# Tuning a helical minibinder against an SLT domain protein

The target was a transglycosylase SLT domain-containing protein from Gammaproteobacteria, and the sequence used may be just one domain of it. The site spanned helices and loops, mixing nonpolar side chains with charged ones and exposed backbone.

Target sequence: PNYNVALGSTYLGFLLDRYGKYPPLAAAGYNAGEGCADRWVQALGDPRGQVDPLLWIEAIPIQETREYIKKV

Starting binder, 81 residues: ESFYAAIGRNFLRALSRLAREPGVSEEKIRSFERQLESVRRNKASIFDEDLDEDEARDRFDSLDRMEEELEELIERFRRRR

Folding the sequences together gives this model.
Amino acid sequence: PNYNVALGSTYLGFLLDRYGKYPPLAAAGYNAGEGCADRWVQALGDPRGQVDPLLWIEAIPIQETREYIKKV
Amino acid sequence: ESFYAAIGRNFLRALSRLAREPGVSEEKIRSFERQLESVRRNKASIFDEDLDEDEARDRFDSLDRMEEELEELIERFRRRR
Repeated sequence: PNYNVALGSTYLGFLLDRYGKYPPLAAAGYNAGEGCADRWVQALGDPRGQVDPLLWIEAIPIQETREYIKKV
Repeated sequence: ESFYAAIGRNFLRALSRLAREPGVSEEKIRSFERQLESVRRNKASIFDEDLDEDEARDRFDSLDRMEEELEELIERFRRRR
């Protein structure tokens, strides 16, 4: 398994800082990588006020990532 | 299936589920209007993206369908209000 507990906490902190402490984007970045999260923002718009966050989440093409974000 | 086609399909599926929910708030209508505005901006800026012809077609088609369905949804909710 991926032992991301220590690395994950640091990385999650970085992602929260990157995305203005907005959990859905930080969670997407944590699960799929910030490259993917950034690409989804480019493709769909920014869920932080530009587009509906629920529609943004449901449009993500990776089922694992959608489910992960919803748990957070 | 391309990245943009998959995004479009998932978005439309989610929008369809929202359309069946009872009740609608002014907040939700405004959220859909902002979404529609974003879709229109994305359509207008497709040529600024570094996409090949097939990807650009898929993205445009997906955005076009999203725009159409959002317009219908907003109109429908406004009538029910």

At the start, the binder's first helix laid Phe3, Ile7, Phe11, Leu15 and Leu18 across a target surface that included Ala43, Leu44, Leu55, Ala59 and Pro61. Binder Arg17 formed a salt bridge with target Glu58, and the other two helices added mostly polar contacts.

All structures and binding outcomes here were computed, not measured. Each trial began from the running best, and its substitutions were carried forward only where stated.

## 1. Lys28 to Arg, Ser38 to Trp

On binder helix 2, Lys28 had no steady target contact, and Ser38 hydrogen-bonded to target Gln50. The predicted verdict on binding was an improvement, and both substitutions were kept.

Arg28 formed a salt bridge with target Asp52, while Trp38 lay against target Ala43, Leu44, Gly45 and Gln50. The charge pair, the added buried surface or both could have helped.

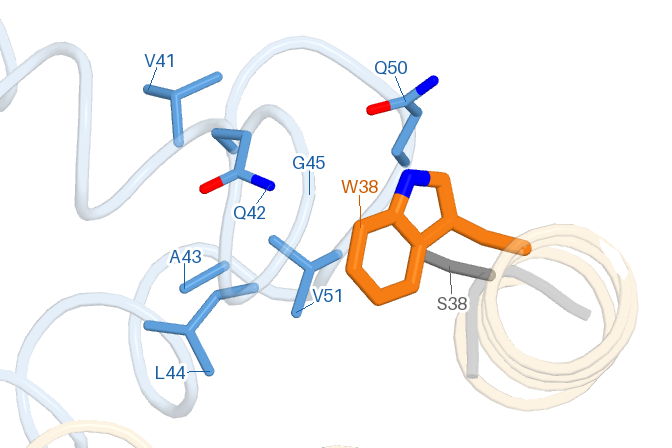
Ser38 to Trp, with the old side chain gray, the new one orange and target residues, including Ala43, Leu44, Gly45 and Gln50, blue. Here and below, any dashes link polar atoms that lie close in one sampled model; the text follows the consensus of the predictions, so the two can differ.

## 2. Phe3 to Trp, Gln35 to Ile

Binder Phe3 nestled among target Arg39, Trp40, Ala43 and Pro61. Gln35, on helix 2, touched target Val51 and hydrogen-bonded to the Leu44 backbone. Predicted affinity fell sharply.

The variant could not be placed reliably on the target, so no contacts were available to explain the loss.

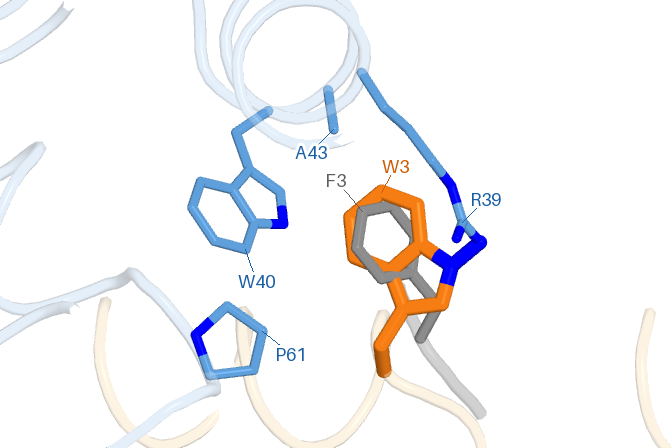
Phe3 to Trp beside target Arg39, Trp40, Ala43 and Pro61.

## 3. Glu37 to Ser, Glu71 to Asp

Neither binder glutamate, on helices 2 and 3 respectively, consistently touched the target. Modeled binding held about level with the running best, which stayed in place. The replacements did not engage the target either, which probably explains the tie.

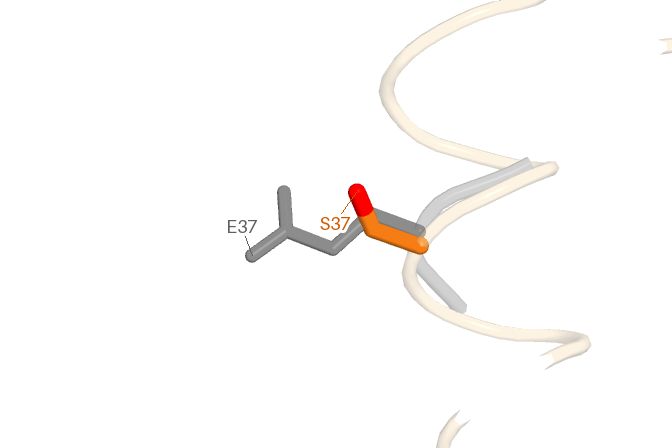
Glu37 to Ser, with no target residue near enough to draw.

## 4. Ile7 to Phe

Binder Ile7, on helix 1, rested against target Leu44 and Pro61. In this variant, the computed interaction was greatly weakened.

Phe7 also reached target Trp40, Ala43, Ala59 and Ile60, but binder Phe3 lost target Pro61 and binder Trp38 lost target Ala43. The larger ring probably crowded its neighbors, gaining contacts at the expense of overall fit.

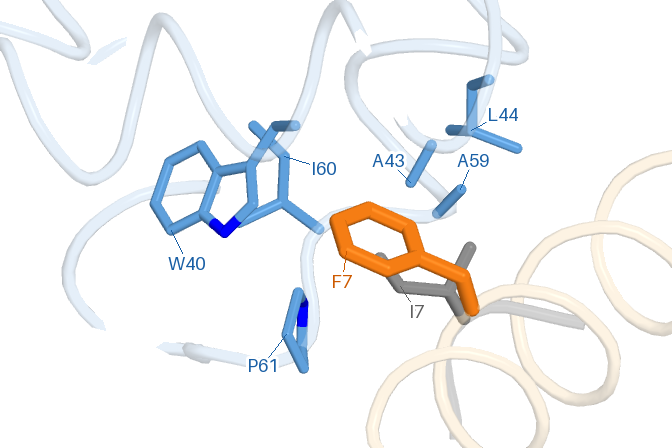
Ile7 to Phe among target Trp40, Ala43, Leu44, Ala59, Ile60 and Pro61.

## 5. Gln35 to Glu, Arg59 to Gln

Both binder residues hydrogen-bonded to target backbone: Gln35 at Leu44, and Arg59, from helix 3, at Gln42 and Ala43. The prediction came back as worse binding.

Glu35 still touched target Val51, but those hydrogen bonds vanished, and binder Phe3 slipped off target Ala43 and Pro61. Glutamate's side chain cannot donate a hydrogen bond and glutamine has less reach than arginine, so either could have contributed.

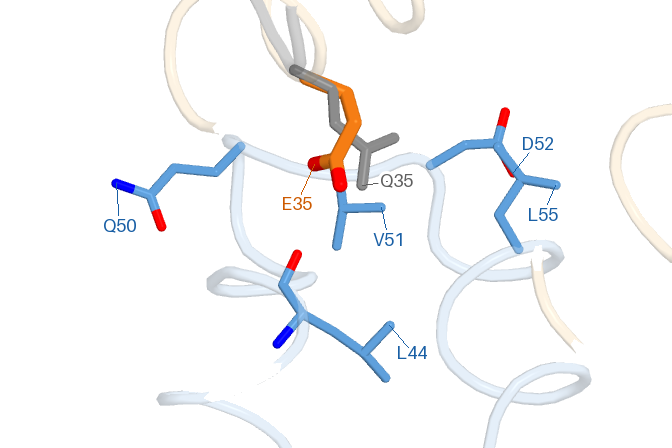
Gln35 to Glu near target Leu44, Val51 and Asp52.

## 6. Tyr4 to His, Met66 to Leu

Binder Tyr4, on helix 1, leaned on target Ala43, while Met66, on helix 3, grazed target Leu44. Predicted affinity dropped steeply.

His4 only brushed Ala43 and Leu66 made no steady contact, although binder Phe11 picked up target Val51. Thinner cover over Ala43 and Leu44 may have mattered, but these modest changes do not fully explain so large a loss.

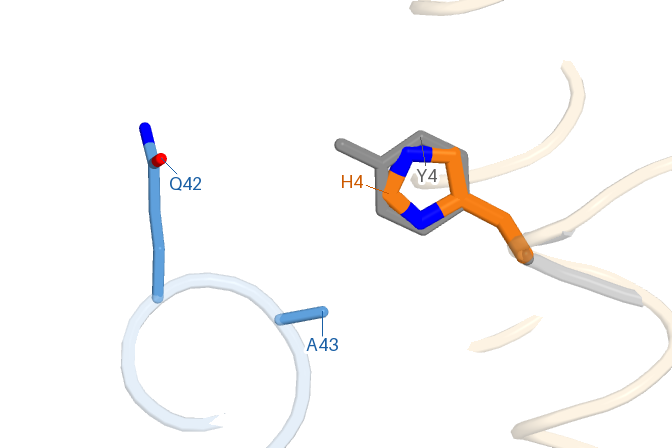
Tyr4 to His beside target Gln42 and Ala43.

## 7. Leu63 to Tyr

Binder Leu63, on helix 3, had no lasting contact with the target. Modeled binding improved over the running best, and Tyr63 was carried forward.

Tyr63 hydrogen-bonded to the backbone of target Ala43, which binder Arg59 released. Its length and hydroxyl probably provided a link that leucine could not. Elsewhere, binder Arg28 met target Leu54 and binder Ser31 hydrogen-bonded to target Asp52, though binder Arg13 came near the like-charged target Arg66.

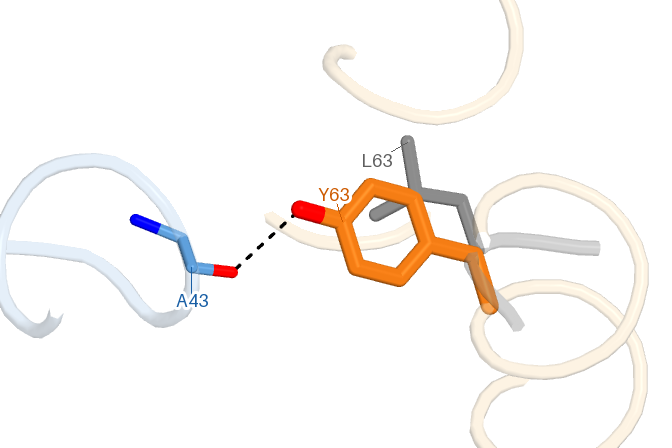
Leu63 to Tyr beside target Ala43.

## 8. Phe11 to Met, Gln35 to Ile

Binder Phe11 sat against target Leu55 and Ala59. Gln35 touched target Val51 and now hydrogen-bonded to the Asp52 backbone. The predicted interaction was much weaker in this variant.

No dependable binding arrangement emerged. Sharing that result with trial 2 made the branched, nonpolar Ile35 a suspect, but it was never tested alone.

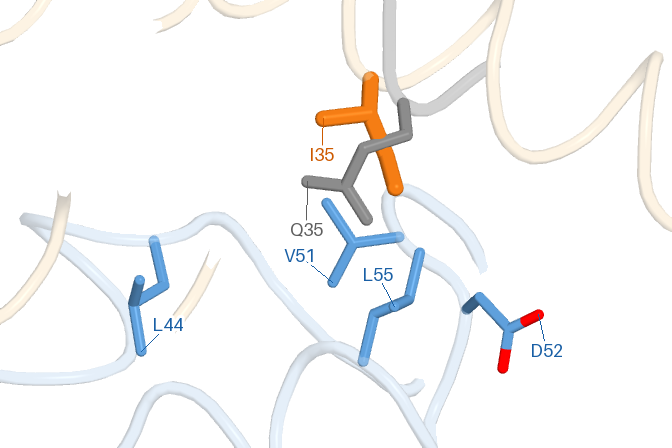
Gln35 to Ile near target Leu44, Val51, Asp52 and Leu55.

## 9. Phe11 to Leu, Trp38 to Asn

Binder Phe11 contacted target Leu55 and Ala59, while Trp38 covered target Ala43 through Gly45, Gln50 and Val51, hydrogen-bonding to Gln50. The computed verdict was weaker binding.

Leu11 kept the same partners, but Asn38 offered only a hydrogen bond to the target's Leu44 backbone. Binder Tyr4 and Gln35 each lost a contact, while binder Arg34 bonded to the target's Gln50 backbone. Giving up two aromatic side chains together may have loosened the packing.

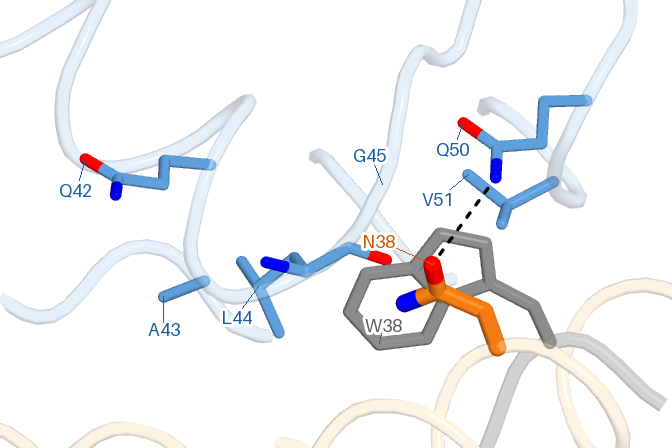
Trp38 to Asn near target Ala43, Leu44, Gly45 and Gln50.

## 10. Glu72 to Arg

Binder Glu72, on helix 3, had no regular target partner. Predicted affinity stayed about the same, and the substitution was not kept. Arg72 found no partner either, so the charge reversal was probably too remote to matter.

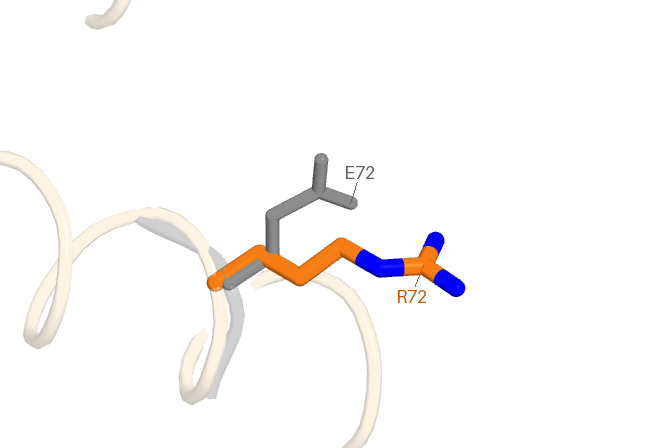
Glu72 to Arg, with no target residue within drawing range.

## 11. Ala14 to Arg, Leu18 to Phe

On binder helix 1, Ala14 touched target Glu58 and Leu18 touched target Leu55. Modeled binding fell far below the running best.

Arg14 formed a salt bridge with Glu58 but also pressed against target Arg66. Phe18 spread over target Leu54, Leu55 and Glu58, while binder Phe32 and Gln35 lost contacts with target Asp52. Repulsion, excess bulk or both probably outweighed the new bridge.

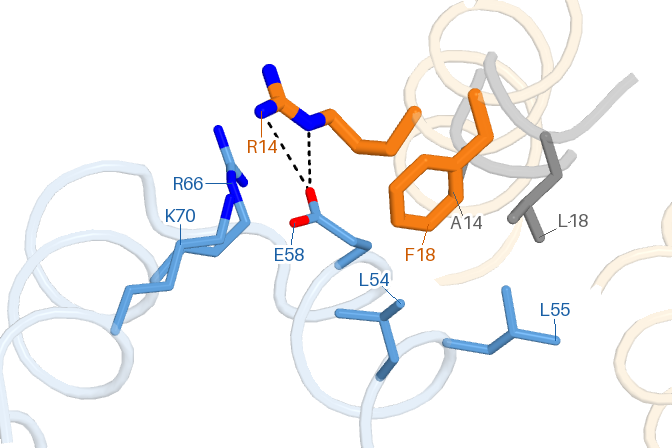
Ala14 to Arg and Leu18 to Phe near target Leu54, Leu55, Glu58 and Arg66.

## 12. Phe11 to Arg, Gln35 to Met

Binder Phe11 lay on target Leu55 and Ala59, and Gln35 engaged target Val51 and the Asp52 backbone. In this variant, the modeled interaction was weakened.

Arg11 touched target Leu44 and Ala59 and bonded to the Leu44 backbone, but left Leu55. Met35 contacted target Val51 and Leu55 and made a main-chain hydrogen bond with Gln50. Placing a charge in nonpolar surroundings, or losing the Asp52 bond, may have been the cost.

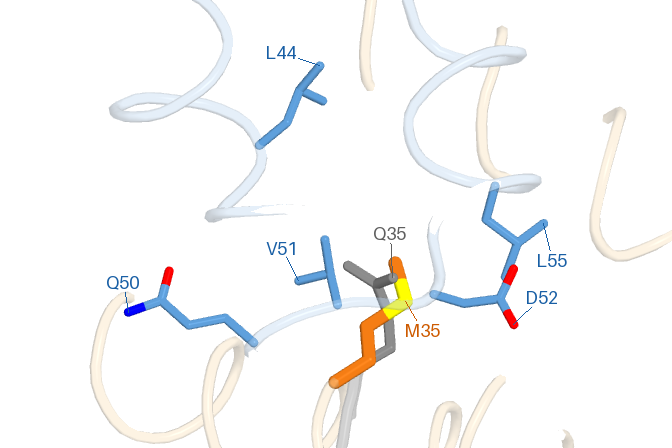
Gln35 to Met near target Gln50, Val51, Asp52 and Leu55.

## 13. Phe3 to Arg

Binder Phe3 occupied the patch formed by target Arg39, Trp40, Ala43 and Pro61. The predicted verdict was far worse binding.

Arg3 lost that packing and put a positive charge near Arg39. This single substitution suggested that the patch suits an uncharged ring much better than another cation.

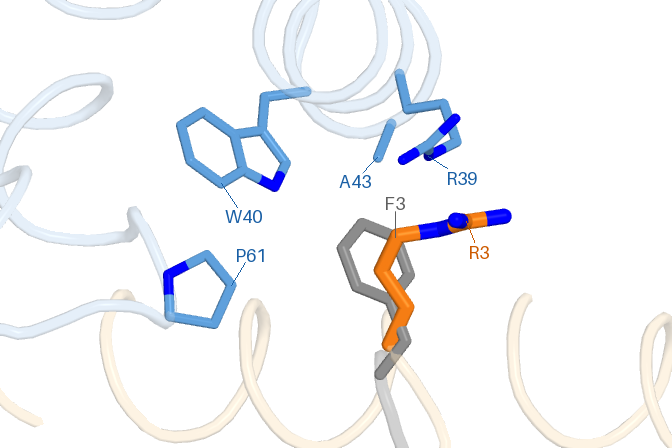
Phe3 to Arg beside target Arg39, Trp40, Ala43 and Pro61.

## 14. Phe32 to Met, Tyr63 to Ile

Binder Phe32, on helix 2, rested on target Asp52 and Leu55, and Tyr63 bonded to the target's Ala43 backbone. Predicted affinity went down.

Met32 only skimmed those partners, Ile63 had no steady contact, and binder Leu18 lost target Leu55. Binder Asn42 gained a hydrogen bond to the Ala43 backbone, apparently too little to compensate.

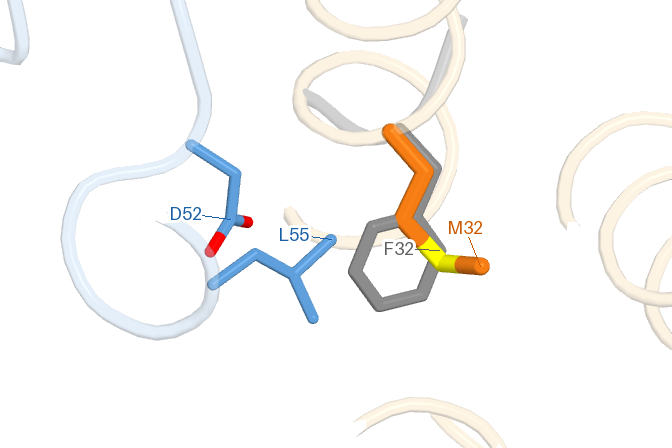
Phe32 to Met beside target Asp52 and Leu55.

## 15. Ala6 to Arg, Gln35 to His

Binder Ala6, on helix 1, scarcely reached target Pro61, while Gln35 held target Val51 and the Asp52 backbone. Computed binding improved over the running best, and both substitutions were kept.

Arg6 settled against Pro61. His35 retained glutamine's contacts and added target Leu55, although binder Tyr4 lost target Ala43. Histidine may suit this spot by combining a flat ring with hydrogen bonding, but its share of the gain was not isolated.

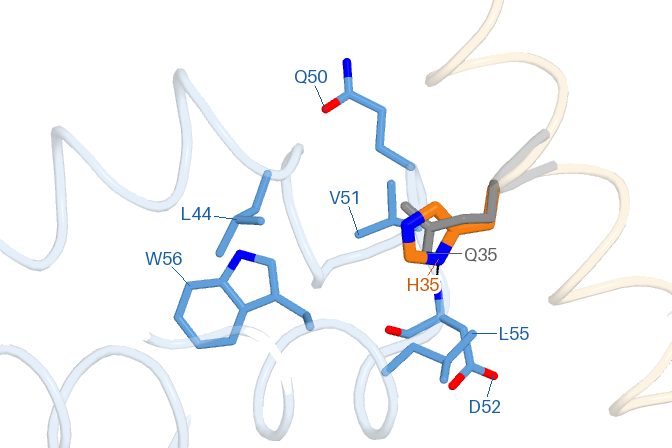
Gln35 to His near target Val51, Asp52, Leu55 and Trp56.

## 16. Arg6 to Ser, Trp38 to Ser

Binder Arg6 lay against target Pro61, and Trp38 spanned target Ala43 through Gly45, Gln50 and Val51. The predicted interaction was roughly preserved, and the running best was left unchanged.

Both serines made only glancing contacts, but binder Arg34 and Asn42 gained hydrogen bonds to target backbone at Gly49 and Ala43, respectively. These may have offset the lost packing, or the two large side chains may have contributed less than their contacts suggested.

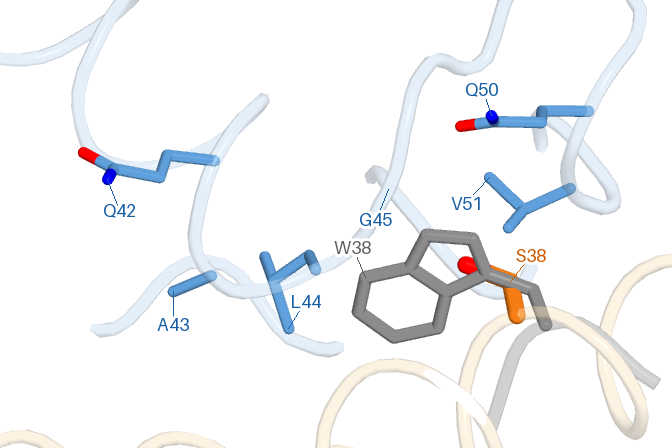
Trp38 to Ser near target Leu44, Gly45, Gln50 and Val51.

## What this target wants from a binder

The overall best design came from trial 15 and was predicted to bind far better than the start, with a confidently modeled interface. It carried Ala6 to Arg, Lys28 to Arg, Gln35 to His, Ser38 to Trp and Leu63 to Tyr.

Final sequence: ESFYARIGRNFLRALSRLAREPGVSEERIRSFERHLEWVRRNKASIFDEDLDEDEARDRFDSYDRMEEELEELIERFRRRR

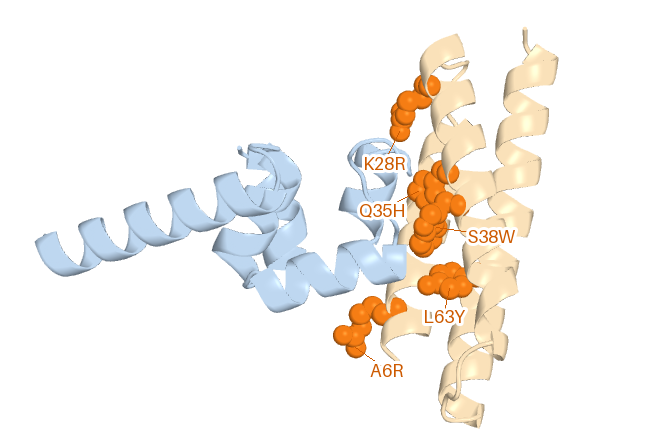
The whole final complex, with the target pale blue, the binder pale orange and side chains that differ from the start as orange spheres.

The predictions favored keeping a closely fitted nonpolar face: binder Phe3 and Ile7 around target Pro61, and binder Phe11, Leu15, Leu18 and Phe32 around target Leu55. Around that face, they favored polar groups that reached a partner. Binder Tyr63, bonding to the target's Ala43 backbone, was the only gain isolated by a single substitution. Binder Arg28 and His35, both engaging target Asp52, each arrived in a favorable pair, while the salt bridge from binder Arg17 to target Glu58 remained untested. Binder Arg6 and Trp38 added packing but could be exchanged together for serines with little predicted change.

The predictions argued against positive charge at binder position 3 and a bulky ring at 7. With less certainty, because the substitutions came in pairs, they also disfavored enlarging 14 and 18, replacing Phe11, changing Tyr4 together with Met66, and giving position 35 a side chain unable to donate a hydrogen bond.